# Swaps in a minibinder against a Bacteroidota HTH-type transcriptional regulator

The target was an HTH-type transcriptional regulator from Bacteroidota.

Target sequence: MKYTEAKEELIQAWGNLGYSWGLNKTMAQIHALLMVSPKALSTEEIMQDLSISRGNANMNIRALLDWGIIARISVAGERKEFFKSEKNVWALARQVAKERRKRELEPILKVLKEVNDVQTDGSEESKEFKKVVKELKNFAEKSDGLLETFIRSEESWFWNTVLKMMK

Starting binder sequence: SIAAYLFYRIVGSLVAFVAMAFAINDDDDDDVPLKISDAYLRFEQSLKKKVDDGDDSEESFKKVFSSFVIEVRSYLQ

Predicted complex (target, then binder):
């Protein structure tokens, strides 16, 4: 397979993954482009390579900057800004984990904490509901703590933990 | 449980992300990123099917997760 064909397929595949993760598909495609690029790219280069509008590119570049997985690069003597992906795989994984935890797990934990404070009306339905919510909250809190540990950990600790989860 | 589903989904996505980023940087076979992407999508769908079927125990999700990790690691060999 030619490099240009492989690049396009990777960008599309990463876009599909990003969508399944709750990201904007274009956001994931821009990130994939920056990952495979040997040089920092300007907004215009990103627009051209992905055939997207300036507004779409700007919005998703800002989102990627907020995730902390790309960086803005200023070149002396140049007015326009360039962007480059973090290339350290572990640093990227930490940042993605931080954002996914914040966007996916924390909202559920907040709801479970609020619902856990509901008073039972004495019915069997009410008592079962409260029991289930408490069990879900306890698991969500343990999961949140484990993700926090992953985020603080080094690469070897990550793989060792993944292998332990398989057993 | 929904919390277990989310946990394994998040960790599984991290495995896919790290594996894909490693494959990009390794000058290896250019088919590997697509295989990782396909494996993750199948994994995610399998987790969702477990939830839909009411088989949402931690042990059930662990089995799906383990198969996924074994497959992804095989592509990085």
């Amino acid at each position: 397979m030619k490099y240009t064909e492989a690049k396009e397929e990777l960008i599309q595949a990463w876009g599909n993954l990003g969508y399944s993760w709750g990201l904007n598909k274009t956001m994931a495609q821009i990130h994939a482009l920056l990952m495979v690029s040997p040089k920092a790219l300007s907004t215009e280069e990103i627009m051209q390579d992905l055939s997207i509008s300036r507004g779409n590119a700007n919005m998703n570049i800002r989102a990627l900057l907020d995730w902390g997985i790309i960086a803005r690069i200023s070149v002396a003597g140049e007015r326009k800004e360039f962007f480059k992906s973090e290339k350290n795989v572990w640093a990227l994984a930490r940042q993605v984990a931080k954002e996914r935890r914040k966007r996916e797990l924390e909202p559920i934990l907040k709801v479970l904490k609020e619902v856990n404070d509901v008073q039972t009306d004495g019915s069997e339905e009410s008592k079962e509901f409260k029991k289930v919510v408490k069990e879900l909250k306890n698991f969500a809190e343990k999961s949140d703590g484990l993700l926090e540990t992953f985020i603080r950990s080094e690469e070897s600790w990550f793989w060792n933990t993944v292998l332990k989860m398989m057993k | 449980s929904i919390a277990a589903y989310l946990f394994y989904r998040i960790v599984g996505s991290l495995v896919a992300f790290v594996a894909m980023a490693f494959a990009i940087n390794d000058d290896d076979d250019d088919d590997v990123p697509l295989k990782i992407s396909d494996a993750y999508l199948r994994f995610e769908q399998s987790l969702k099917k477990k939830v839909d079927d009411g088989d949402d125990s931690e042990e059930s999700f662990k089995k799906v997760f383990s198969s996924f990790v074994i497959e992804v690691r095989s592509y990085l060999q």

All structures and outcomes were computed rather than measured, with the effect of each swap judged from how a prediction rated the interface.

## F17→L and E44→Q

The first mutant combined F17→L and E44→Q, and was predicted to be neutral relative to the starting design, which remained the template. In binder helix 1, F17 had nestled against target W14, W21, L92, A93 and V96. Leucine kept all but L92, suggesting that a smaller hydrophobic side chain could cover most of this patch. In helix 2, both glutamate and glutamine at position 44 only grazed target S20.

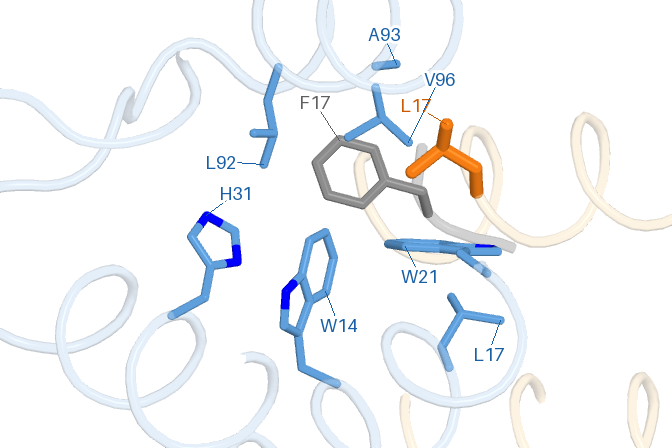
F17→L, with the old side chain in gray, the new one in orange, and target residues including W14, W21 and L92 in blue. In every panel, a dashed line is a polar contact in that particular model; only those that persist from model to model count as bonds in the text.

## I2→L

I2→L was predicted to be harmless, and the template stayed as it was. At the start of binder helix 1, isoleucine had made only glancing contact with target L136. The leucine could not be placed reliably, so its contacts offered no explanation.

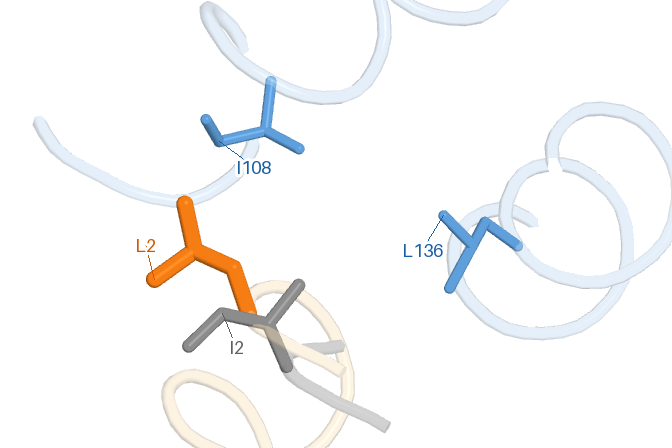
I2→L near target I108 and L136.

## I2→V

The smaller side chain of I2→V was predicted to be tolerated, but was not adopted. Valine's placement was also uncertain. With the original isoleucine only brushing target L136, there was probably little to lose.

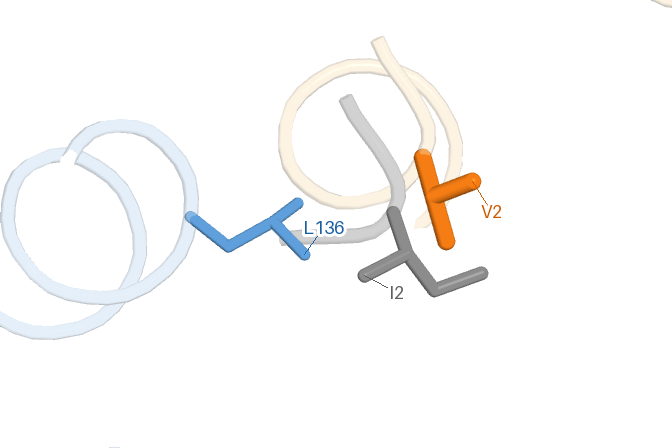
I2→V beside target L136.

## L14→F

The calculation neither favored nor disfavored L14→F, so the template kept leucine. That helix 1 residue had rested on target A97 and F158, whereas phenylalanine met A93, F150 and F158. Nearby, binder F22 gained contacts, while A4, L6 and F7 lost some. The larger ring seemed to redistribute packing along the helix without a net gain.

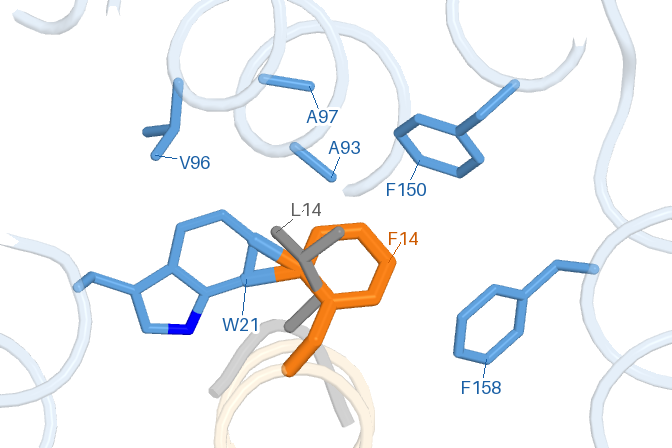
L14→F among target A93, A97, F150 and F158.

## L6→F

L6→F, also in helix 1, was predicted to be neutral and was set aside. Leucine had leaned on target I108, but phenylalanine found no consistent partner on the target. The I108 contact therefore appeared dispensable.

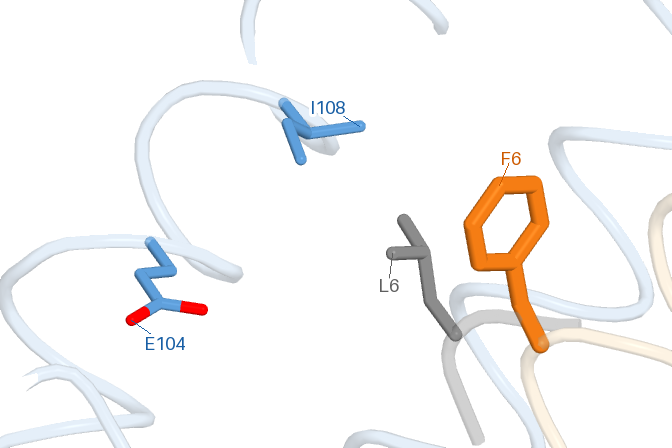
L6→F with target E104 and I108.

## V15→Y

The V15→Y mutant was predicted to be tolerated, without displacing the template. Midway along binder helix 1, valine and tyrosine both lay against target F158, W159 and V162. This hydrophobic surface apparently had room for a ring but offered it no new partner.

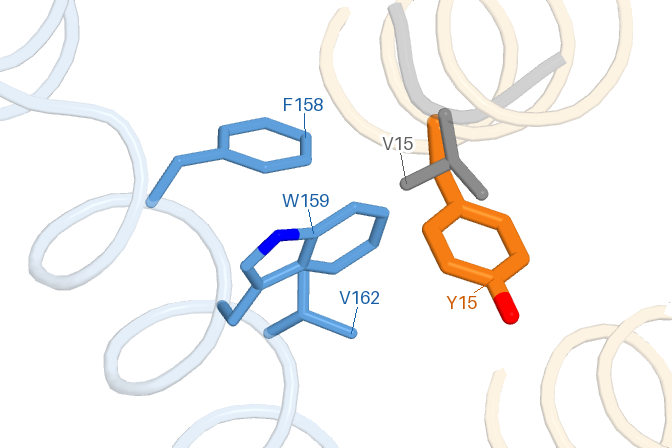
V15→Y against target F158, W159 and V162.

## N25→V

Near the end of helix 1, N25→V was predicted to be harmless, and the template was unchanged. Asparagine had skimmed target V89, and valine made no lasting contact with the target. Its added hydrophobic character seemed to go unused.

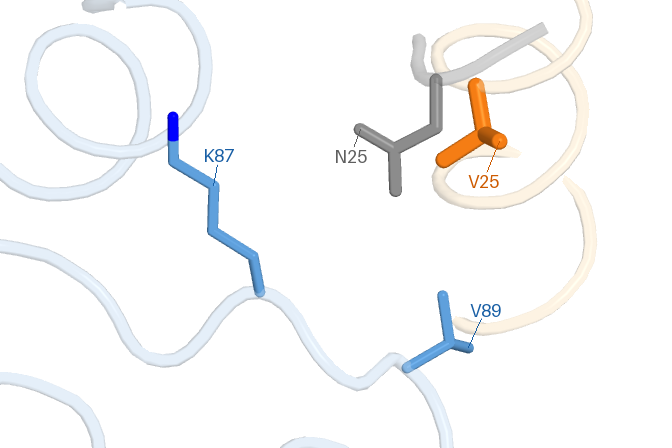
N25→V near target K87 and V89.

## A3→G and D30→K

Together, A3→G and D30→K were predicted to be beneficial, and this mutant became the template. In helix 1, A3 had sat against target A140, while glycine only brushed L136 and F139. In the following loop, D30 had touched target M1 and A6, and lysine kept only A6.

These local losses did not explain the gain. Elsewhere, however, binder I2, F7 and F22 picked up target L136, K142 and V89, respectively, and binder R9 no longer lay close to the likewise positive target R100. A small resettling with less repulsion may have helped, but neither swap could be credited from this pair alone.

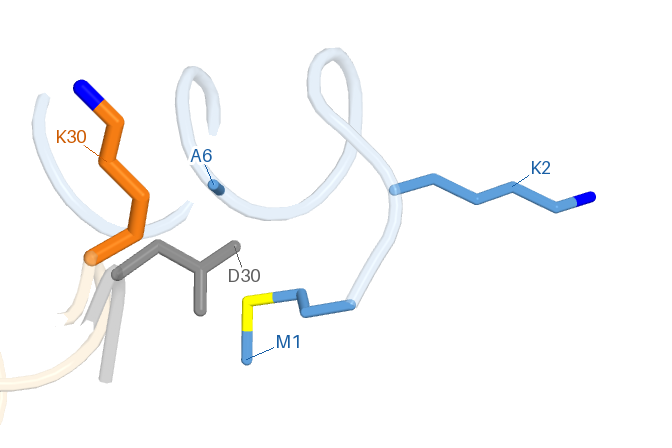
D30→K with target M1, K2 and A6.

## I10→F

I10→F was favored by the calculation and carried forward. In the current template, this helix 1 isoleucine scarcely reached target S143. Phenylalanine packed against target R100, F139, S143 and L147. The larger ring probably filled space that isoleucine had left open, with aromatic and aliphatic neighbors suited to its nonpolar faces.

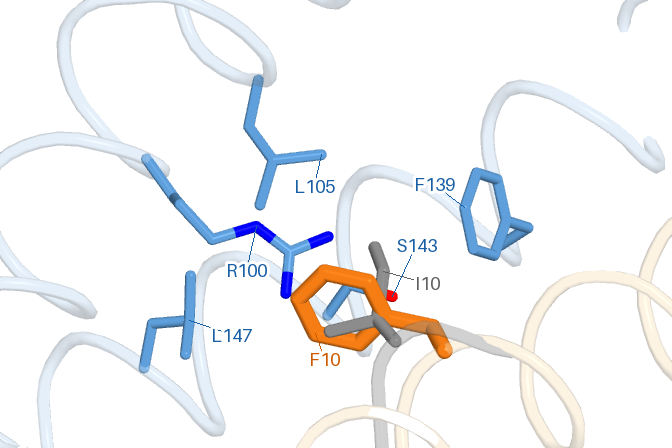
I10→F among target R100, F139, S143 and L147.

## A21→F

A21→F was predicted to be deleterious and was dropped. The small helix 1 alanine had lightly touched target W14 and V89, while phenylalanine pressed against W14, M35, V89, L92 and A93. The added contacts did not account for the decline. One possibility was that the ring crowded a spot where the helix needed to lie close to the target.

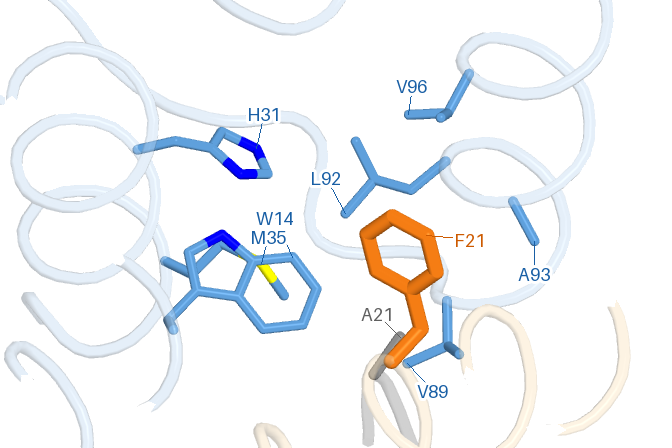
A21→F among target W14, M35, V89, L92 and A93.

## S1→G and R9→Y

The calculation disfavored the pairing of S1→G with R9→Y, and neither was kept. At the binder's N-terminus, serine and glycine alike just grazed target E135. In helix 1, R9 had lacked a stable target partner, and tyrosine barely reached target S20. Neighboring binder Y8 lost its packing against target M165, which may have contributed, though the effects of the two swaps could not be separated.

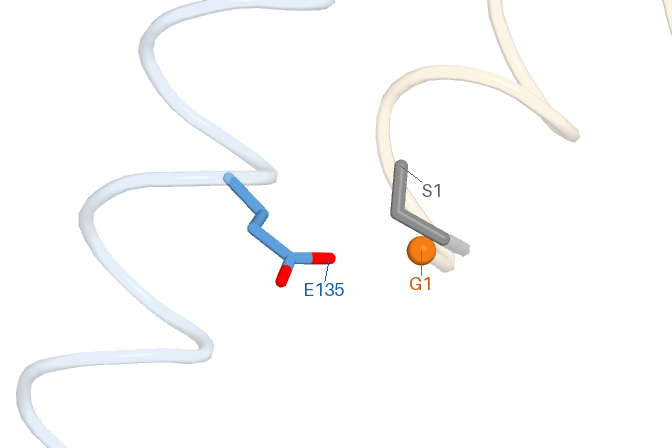
S1→G beside target E135.

## F10→T

F10→T was predicted to be harmful, so phenylalanine stayed. Where the ring had engaged target R100, F139, S143 and L147, threonine managed only a light touch on R100. Binder L14 also lost target L147. Both isoleucine and threonine had now fared worse than phenylalanine, consistent with a site that needed a large nonpolar side chain to fill it.

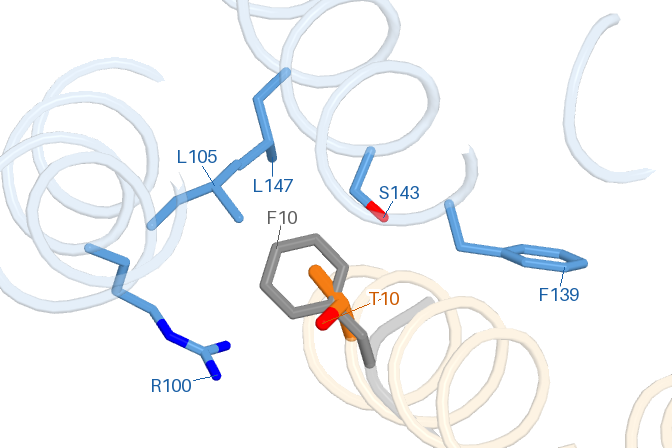
F10→T with target R100, F139, S143 and L147.

## Y40→N and S66→V

The combination of Y40→N and S66→V was predicted to be severely damaging, and the template was retained. In helix 2, Y40 had rested on target L17; asparagine kept that contact and added a hydrogen bond to target S20. In helix 3, S66 had both packed against target M166 and hydrogen-bonded to its backbone. Valine, lacking a hydroxyl, kept only the packing. Binder Y8 also lost target M165.

The missing backbone bond or the loss of tyrosine's bulk could have been responsible, but neither swap was tested alone.

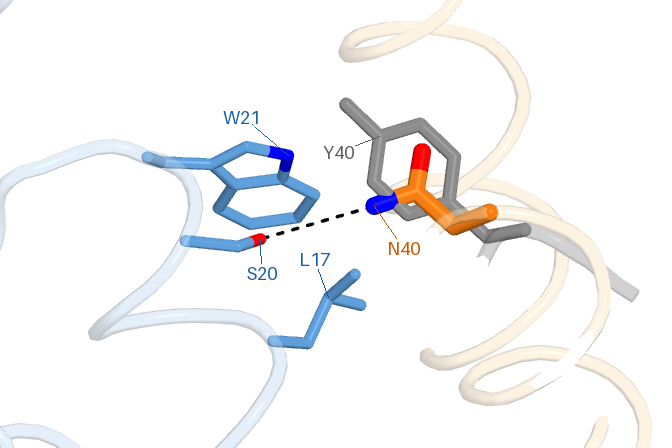
Y40→N near target L17, S20 and W21.

## N25→I

N25→I was predicted to be advantageous and entered the template. Asparagine had by now settled against target V89, and isoleucine extended that packing to K87. Elsewhere, binder A16 and Y40 gained contact with target W21, including a hydrogen bond from Y40.

A nonpolar side chain plausibly suited the target's valine and the aliphatic part of its lysine. The earlier N25→V had been neutral, so either isoleucine's extra reach or the intervening changes to the template may have mattered.

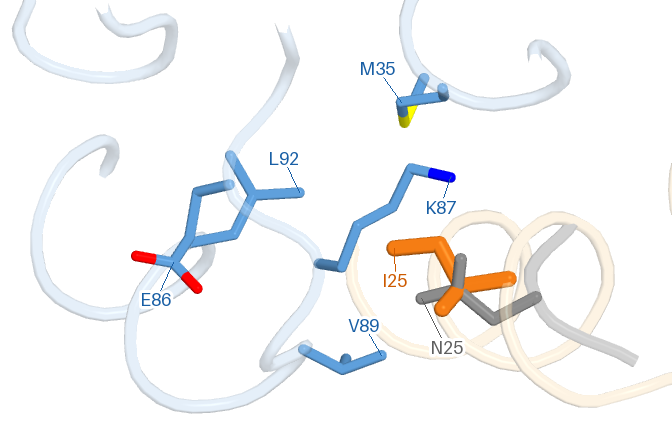
N25→I with target M35, K87 and V89.

## I2→L on the updated template

In this new setting, I2→L was again predicted to be neutral and was not retained. Isoleucine had lain against target E135, and leucine lay against L136 instead. The exchange of one contact for its neighbor fitted the picture of a permissive position at the interface edge.

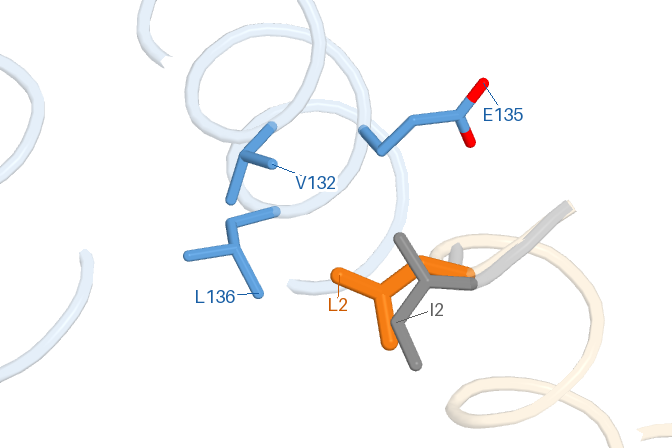
I2→L near target V132, E135 and L136.

## F22→K

F22→K was predicted to be helpful, and the mutant became the template. The helix 1 phenylalanine had contacted target V89, W90 and E155. Lysine gave up W90, kept the other two and formed a salt bridge with E155, while binder V18 gained target F150. Lysine probably suited this mixed surface because its aliphatic stem could pack while its positive tip paired with the carboxylate.

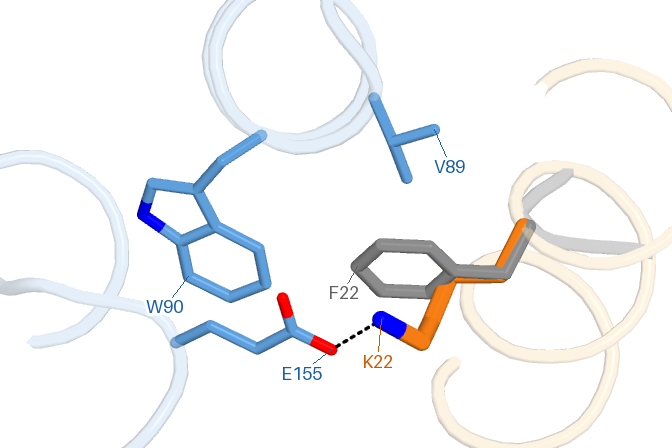
F22→K with target V89, W90 and E155.

## G3→A and D26→N

Made together in helix 1, G3→A and D26→N were predicted to be tolerated, leaving the template unchanged. Glycine had brushed target E135 and F139. Alanine packed against E135, but binder I2 lost that same partner, perhaps offsetting any gain. Position 26 only skimmed target V89 with either side chain. The result hinted that glycine at position 3 was not essential.

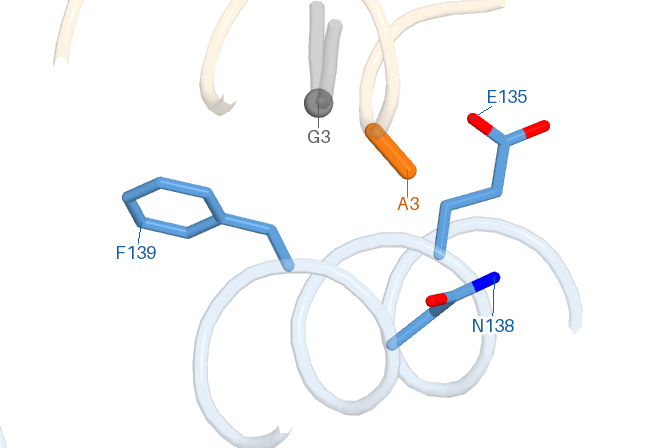
G3→A near target E135, N138 and F139.

## The final design and what the target wanted

The best design carried A3→G, I10→F, F22→K, N25→I and D30→K. The calculation favored it by a wide margin over the starting design, and its interface was predicted with confidence.

Final binder sequence: SIGAYLFYRFVGSLVAFVAMAKAIIDDDDKDVPLKISDAYLRFEQSLKKKVDDGDDSEESFKKVFSSFVIEVRSYLQ

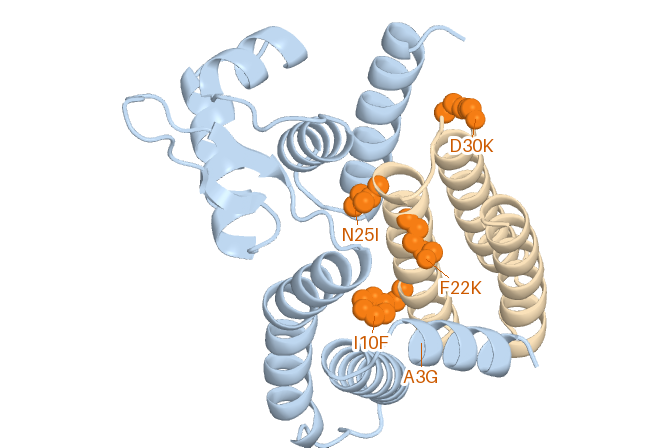
The final complex, with the target in pale blue, the binder in pale orange and side chains that differ from the start as orange spheres.

The predictions favored a largely hydrophobic face on binder helix 1. Binder L14, V15 and V18 gathered around target F158, while F17, M20 and I24 surrounded target W14. Positions 14, 15 and 17 accepted the other hydrophobic or aromatic side chains tried, without improvement. The gains traceable to single swaps came from an aromatic ring at position 10 against target F139 and L147, a lysine at 22 opposite target E155, and an isoleucine at 25 against target K87 and V89.

The other helices widened the modelled interface. Binder Y40 met target L17 and W21, while F65, V69 and I70 packed around target M166, and K62 and S66 hydrogen-bonded to the target's C-terminal backbone. Binder positions 2 and 6 appeared forgiving.

The predictions disfavored a small polar residue at position 10, a bulky ring at 21, S1→G together with R9→Y and, most strongly, Y40→N together with S66→V. Extra contacts alone were no guarantee of a gain: the favored side chains appeared to match both the space and the charge that the target offered.